A patch of protein surface that mixes exposed hydrophobic side chains, charged groups and strand backbone poses a compound problem: a binder has to cover the nonpolar parts without leaving polar groups short of partners. The site studied here, on a bacterial 2'-5' RNA ligase superfamily protein, was of this kind, and the binder was a nanobody (VHH). All structures and outcomes were predicted computationally, and none was checked by experiment.

Target sequence: MQGMDPLILTLALDEASFARFDGERHAHFPRERNLIPAHVTLFHKLPGEEETAIAAVLTEVAGGRGPLLLACTGVRFLGRGVAYVLEGGGYGALRGELALRFAPWLGAQDKQAIRPHVTIQNKVTPQRARDLAARLEARFEPFPVSGEGLLLWRYRGGPWEPAGRFDFNGGAA

Starting nanobody sequence: QLQLVESGGGLVQAGGSMRLSCAASRNSFILSRGWHRQAPGKQRELVAKINSGSTELADSVKGRFTISRDNTKNTVYLQMNSLKVEDTAVYYCAAADVIRHKTYWGQGTQVTVSS

Here is the predicted structure of the unmutated complex.
Amino acid sequence: MQGMDPLILTLALDEASFARFDGERHAHFPRERNLIPAHVTLFHKLPGEEETAIAAVLTEVAGGRGPLLLACTGVRFLGRGVAYVLEGGGYGALRGELALRFAPWLGAQDKQAIRPHVTIQNKVTPQRARDLAARLEARFEPFPVSGEGLLLWRYRGGPWEPAGRFDFNGGAA
Amino acid sequence: QLQLVESGGGLVQAGGSMRLSCAASRNSFILSRGWHRQAPGKQRELVAKINSGSTELADSVKGRFTISRDNTKNTVYLQMNSLKVEDTAVYYCAAADVIRHKTYWGQGTQVTVSS
């Protein structure tokens, strides 16, 4: 029996921020290749066979904290695409806590520090990506983004299948 | 928007069986699907829920109802056996969108169990 498909962990965004980013992704990501929603990645590849243990950690970590306060502060050219850049010191702290808990399961990509971002275009020519980045930068104004929880997904070779949602309950819950 | 369409309701004698269907316009981002029912003058109540291969049934229907799904058709089924007059209600399908943190509802289908 081959092992289970890997898991992906992303930040659950407030509804307005999600709608804004996902609308931009719909507008700018090639339609036939846009198989997943706009997202903020925490970890790219966790072992699927550990889903129950991973979910237990996520429940504990999410239950002990409140919303993650971020801001969208700019646009980044990705070579063949464009992303919005997020900032907020709480993202690194959250990811660091999870990385300690997930240490035996992390691959090389997930051991590296990452800066939170939302890809809205990829898989286009570099010229199309440069043009979009320039247009977005020219009118960019920062806006708040709230992380409300954690989303766990099963990778199914293209589309992601939901595996769980773990809300930040502010420790007060 | 997610659209849910129920079918399969109608009139049935007590002791009989009926299967409800709920087709969804998409299956992406849906953590759970379920059925609720509402009799006249009563609050809507959960009947059955299915989540990633696990199921939950209200105590009043355990042993009589079964929930299942066909992901290739984006469709969830409620098999209702040994129907009782108190099962008479409008049955609503529901889907929980994990990203939008919202529950979507169908328009409802009437199930009437005659004695």

Residues were numbered sequentially along each chain, not by an antibody scheme. In the starting model, binder F29 and L31 in CDR1 lay against target P37 and W153, and target P162 and A163, respectively. S52 in CDR2 hydrogen-bonded to target R154, while V98, I99 and H101 in CDR3 gathered around target R165. Each trial was compared with the parent sequence, meaning the best design up to that point.

## Trial 1: V98L

The V98L variant was predicted to bind more weakly than the parent sequence. Binder V98 had packed against target W153, P162 and R165 and made a backbone hydrogen bond to R165. With leucine, the binder could not be placed confidently, suggesting that the longer side chain fitted this spot less well than compact, β-branched valine.

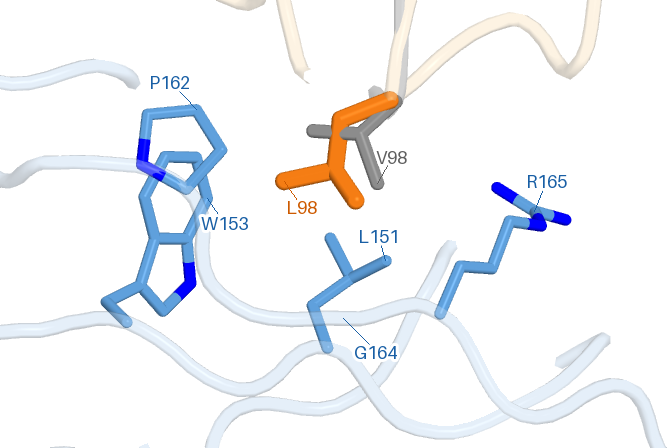
Binder edit V98L near target L151, W153, P162, G164 and R165, with the old side chain in gray, the new one in orange and target residues in blue. Each close-up shows one of several predicted models, with close polar atoms joined by dashes; some don't hold up in repeat predictions, and the text doesn't count them.

## Trial 2: I30M/S52Y

With I30M/S52Y on the binder, predicted affinity decreased. I30 in CDR1 had only grazed target P162, whereas S52 had hydrogen-bonded to target R154. The variant had no reliable pose. A bulky tyrosine may have been unable to reproduce the short-range bond of serine, but the effects of the two edits could not be separated.

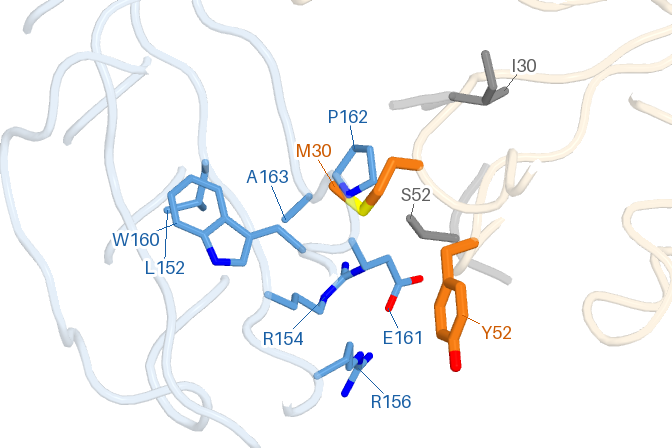
Binder edits I30M/S52Y, laid onto the parent's pose, near target R154, W160, E161 and P162.

## Trial 3: R100L

When R100L was made, computed recognition of the target continued essentially unaltered, and the edit was not kept. R100 in CDR3 had made marginal contact with target F18, while leucine rested against target E15. Exchanging a positive charge for this nonpolar contact apparently brought no net benefit.

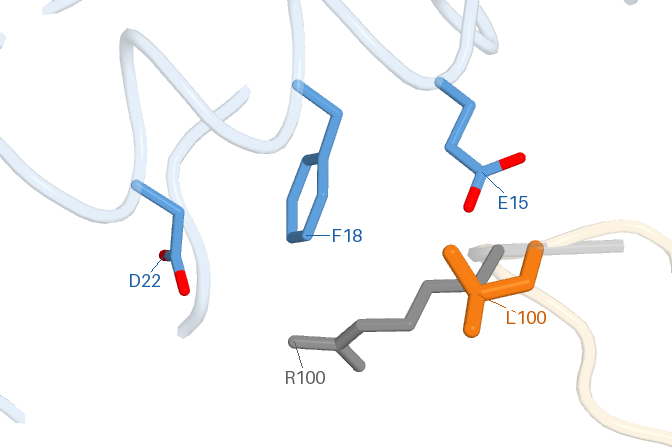
Binder edit R100L with target E15, F18 and D22.

## Trial 4: L31V

With L31V present, the binder's modelled hold on the target loosened. Binder L31 had covered target P162 and A163, and the valine variant did not settle into a dependable pose. Valine is also hydrophobic but is shorter, so it may have fallen short of this stretch of strand.

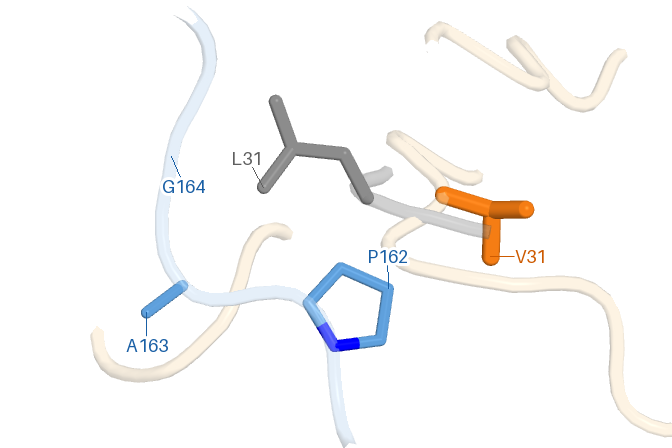
Binder edit L31V, laid onto the parent's pose, with target P162, A163 and G164.

## Trial 5: I99Q

The complex with the I99Q variant was predicted to be less tight than that of the parent sequence. Binder I99 had packed against the rings of target F18 and W153, with a backbone hydrogen bond to R165. The variant's placement was uncertain. A polar amide was probably a poor substitute for hydrocarbon here, because it would give up water to lie against aromatic rings.

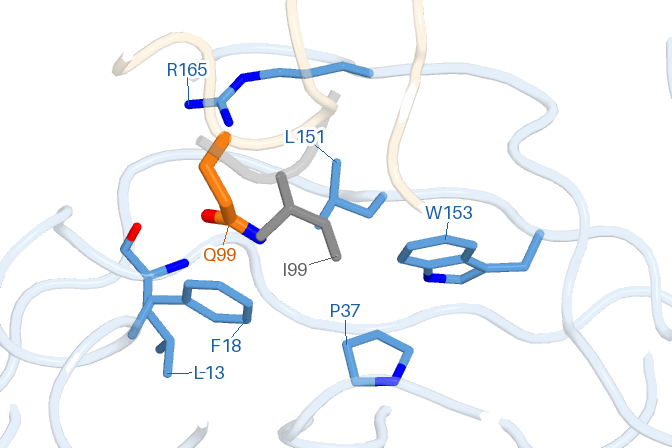
Binder edit I99Q among target L13, F18, P37, L151, W153 and R165.

## Trial 6: L31Y

The L31Y variant was computed to bind more weakly than the parent sequence. No trustworthy pose showed whether tyrosine could replace leucine against target P162 and A163. Taken with L31V, the result suggested that binder position 31 was sensitive to size and shape, since both a smaller and a larger residue fared worse.

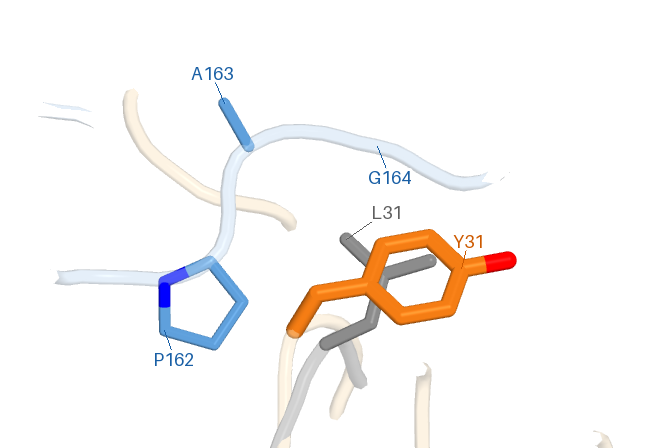
Binder edit L31Y beside target P162, A163 and G164.

## Trial 7: F29Y

With F29Y on the binder, predicted affinity increased. Binder F29 had packed against target P37 and W153. Tyrosine kept the P37 contact, lay against target F18 in place of W153, and hydrogen-bonded to target D22. The added hydroxyl plausibly suited a position where hydrophobic surface bordered a carboxylate. F29Y was carried forward.

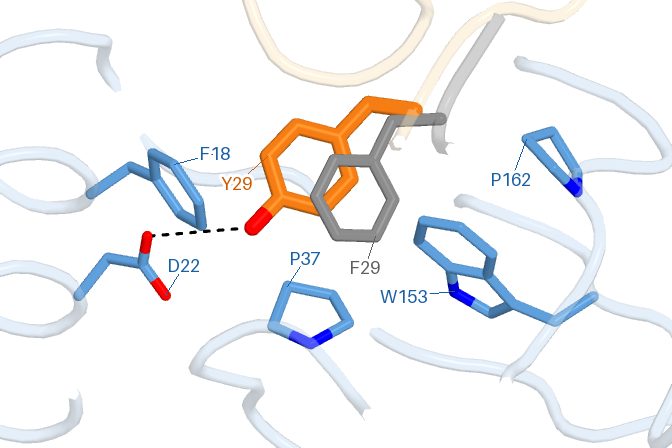
Binder edit F29Y with target F18, D22, P37, W153 and P162.

## Trial 8: S52D/V98L

When S52D/V98L was made, predicted recognition deteriorated sharply. In the current parent, binder S52 hydrogen-bonded to target R154 and E161 and also packed against E161, while V98 retained its earlier contacts. The variant could not be positioned with confidence. V98L had already been unfavorable alone, and an aspartate beside target E161 may have added charge repulsion, although S52D was never tested separately.

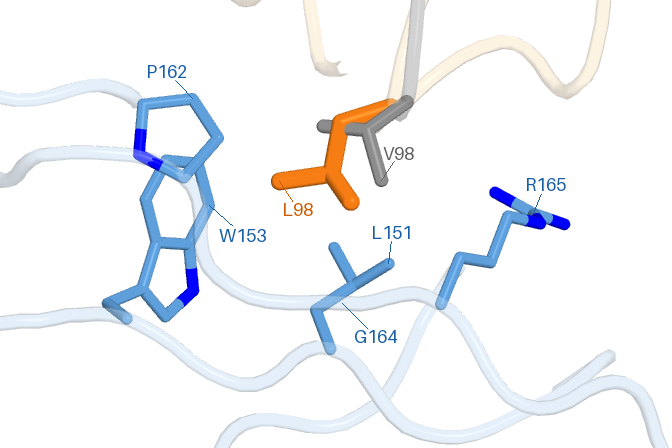
Binder edit V98L with target L151, W153, P162, G164 and R165.

## Trial 9: R100F

With R100F present, the binder's computed hold stayed about the same. Binder R100 had only brushed target E15 and F18, whereas phenylalanine packed against both. As with leucine, more contact from a nonpolar side chain did not make a better design, and arginine remained in the parent sequence.

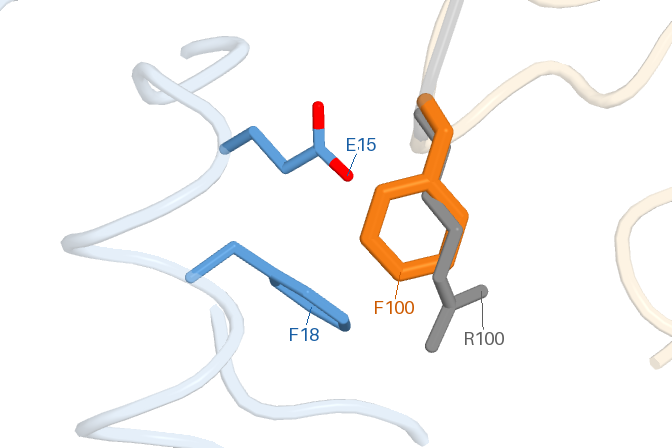
Binder edit R100F beside target E15 and F18.

## Trial 10: Y29W/S52E

The complex with the Y29W/S52E variant was modelled as less tight than that of the parent sequence. Binder Y29 had engaged target F18, P37 and D22, and S52 had bonded to target R154 and E161. The new contacts could not be assigned reliably. Tryptophan is larger and lacks the hydroxyl, and glutamate would bring negative charge near E161, so either edit could have been responsible.

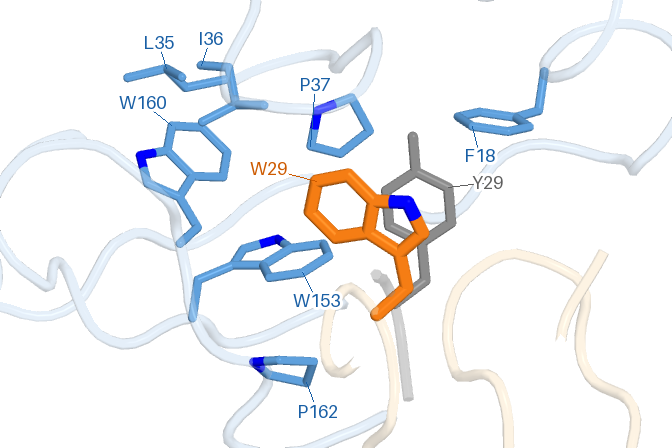
Binder edit Y29W near target F18, P37, W153, W160 and P162.

## Trial 11: N51R

The N51R variant was predicted to bind more tightly than the parent sequence. N51 in CDR2 had made no persistent contact with the target, whereas arginine hydrogen-bonded to the backbone of target A163. Its length probably let it deliver a hydrogen-bond donor to a strand that asparagine could not reach. N51R joined F29Y in the parent sequence.

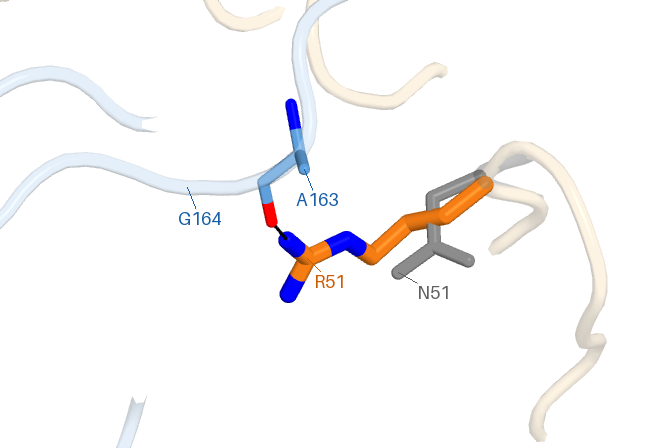
Binder edit N51R with target A163 and G164.

## Trial 12: A96T/R100N

With A96T/R100N on the binder, predicted affinity increased greatly. In CDR3, position 96 had no stable target contact as either alanine or threonine. N100 hydrogen-bonded to target E15 and packed against it, replacing the glancing contacts of arginine. A short, neutral donor beside a carboxylate offered the more visible explanation, but T96 could have influenced the shape of the loop, and neither edit was tested alone. Both were carried forward.

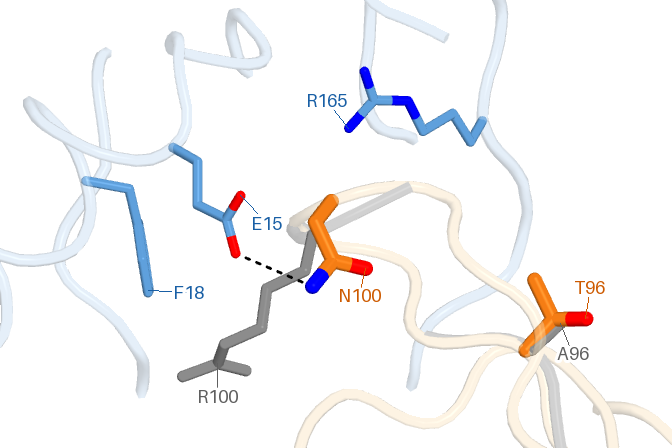
Binder edits A96T/R100N with target E15, F18 and R165.

## Trial 13: R33M

When R33M was made, modelled recognition was about unchanged. Neither arginine nor methionine at this CDR1 position touched the target consistently. A hydrogen bond appeared elsewhere, between binder N71 and target E161, without evident benefit, and the edit was not retained.

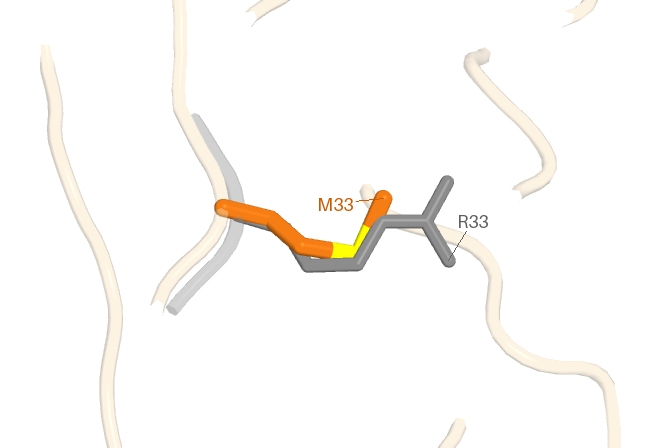
Binder edit R33M, with no target residue close enough to be drawn.

## Trial 14: I30K/N100H

With I30K/N100H present, the binder's predicted hold loosened markedly. Binder I30 had lightly touched target P162, and N100 had bonded to target E15. No well-defined pose emerged for the variant. Histidine may have failed to match the geometry of asparagine, or lysine may have put a charge too near hydrophobic surface; the trial could not distinguish these possibilities.

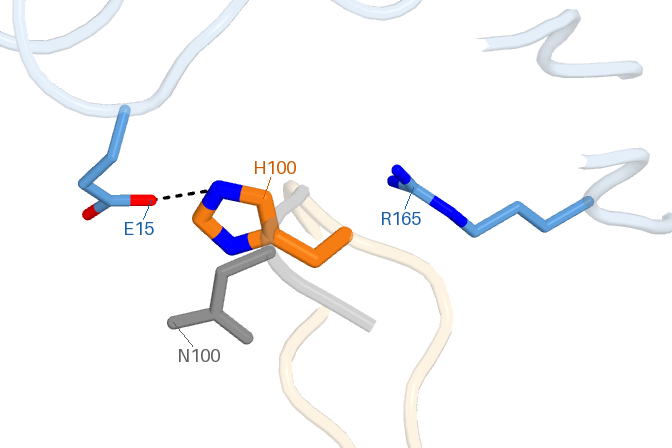
Binder edit N100H near target E15 and R165.

## Trial 15: N100D

The complex with the N100D variant was predicted to be far less tight than that of the parent sequence. Binder N100 had hydrogen-bonded to target E15, whereas aspartate placed a negative charge close to that glutamate. Because asparagine and aspartate are almost the same shape, the loss was most readily explained by a donor giving way to a repelling charge. Asparagine was retained.

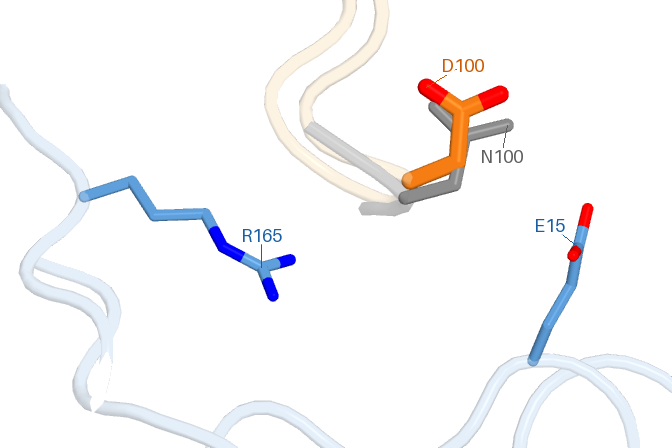
Binder edit N100D near target E15 and R165.

## The best design and what the predictions favored

The best design was that of trial 12, which carried F29Y/N51R/A96T/R100N. It was predicted to bind far better than the starting nanobody, and its interface was modelled with moderate confidence.

Final nanobody sequence: QLQLVESGGGLVQAGGSMRLSCAASRNSYILSRGWHRQAPGKQRELVAKIRSGSTELADSVKGRFTISRDNTKNTVYLQMNSLKVEDTAVYYCAATDVINHKTYWGQGTQVTVSS

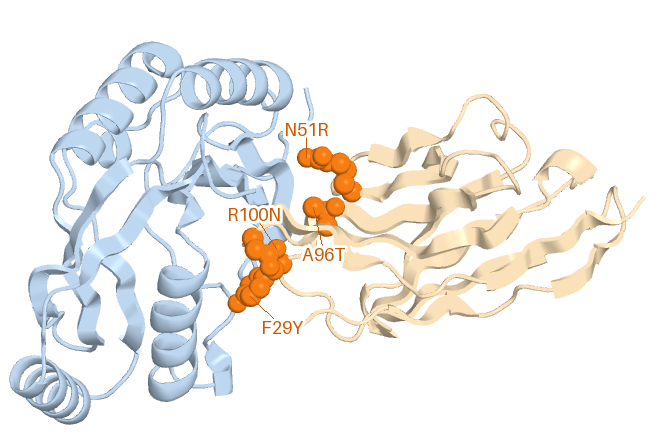
The whole final complex, with the target in pale blue, the binder in pale orange and the side chains that differ from the start as orange spheres.

The predictions favored a closely fitted hydrophobic center: compact valine at binder position 98 against target W153 and P162, isoleucine at 99 against target F18 and W153, and leucine at 31 over target P162 and G164. V98 and I99 also made backbone hydrogen bonds to target R165. Tyrosine was preferred at binder position 29, against target F18 and P37, although its bond to D22 was absent from the final model and may not have been the reason.

Around this center, the predictions favored hydrogen-bonding side chains of suitable reach: long arginine at 51 for the backbone of target A163, small serine at 52 for target R154 and E161, and neutral asparagine at 100, accompanied by T96, for target E15. The evidence for serine came only from paired edits. In the final model, binder framework residue R69 formed a salt bridge with target E161, binder K102 formed another with target E15, and binder H101 contacted target R165 and D167, but these positions were never varied.

The predictions argued against lengthening the side chain at 98, making 99 polar, shrinking or enlarging 31, and placing an acidic residue beside a target glutamate, clearly at position 100 and possibly at 52.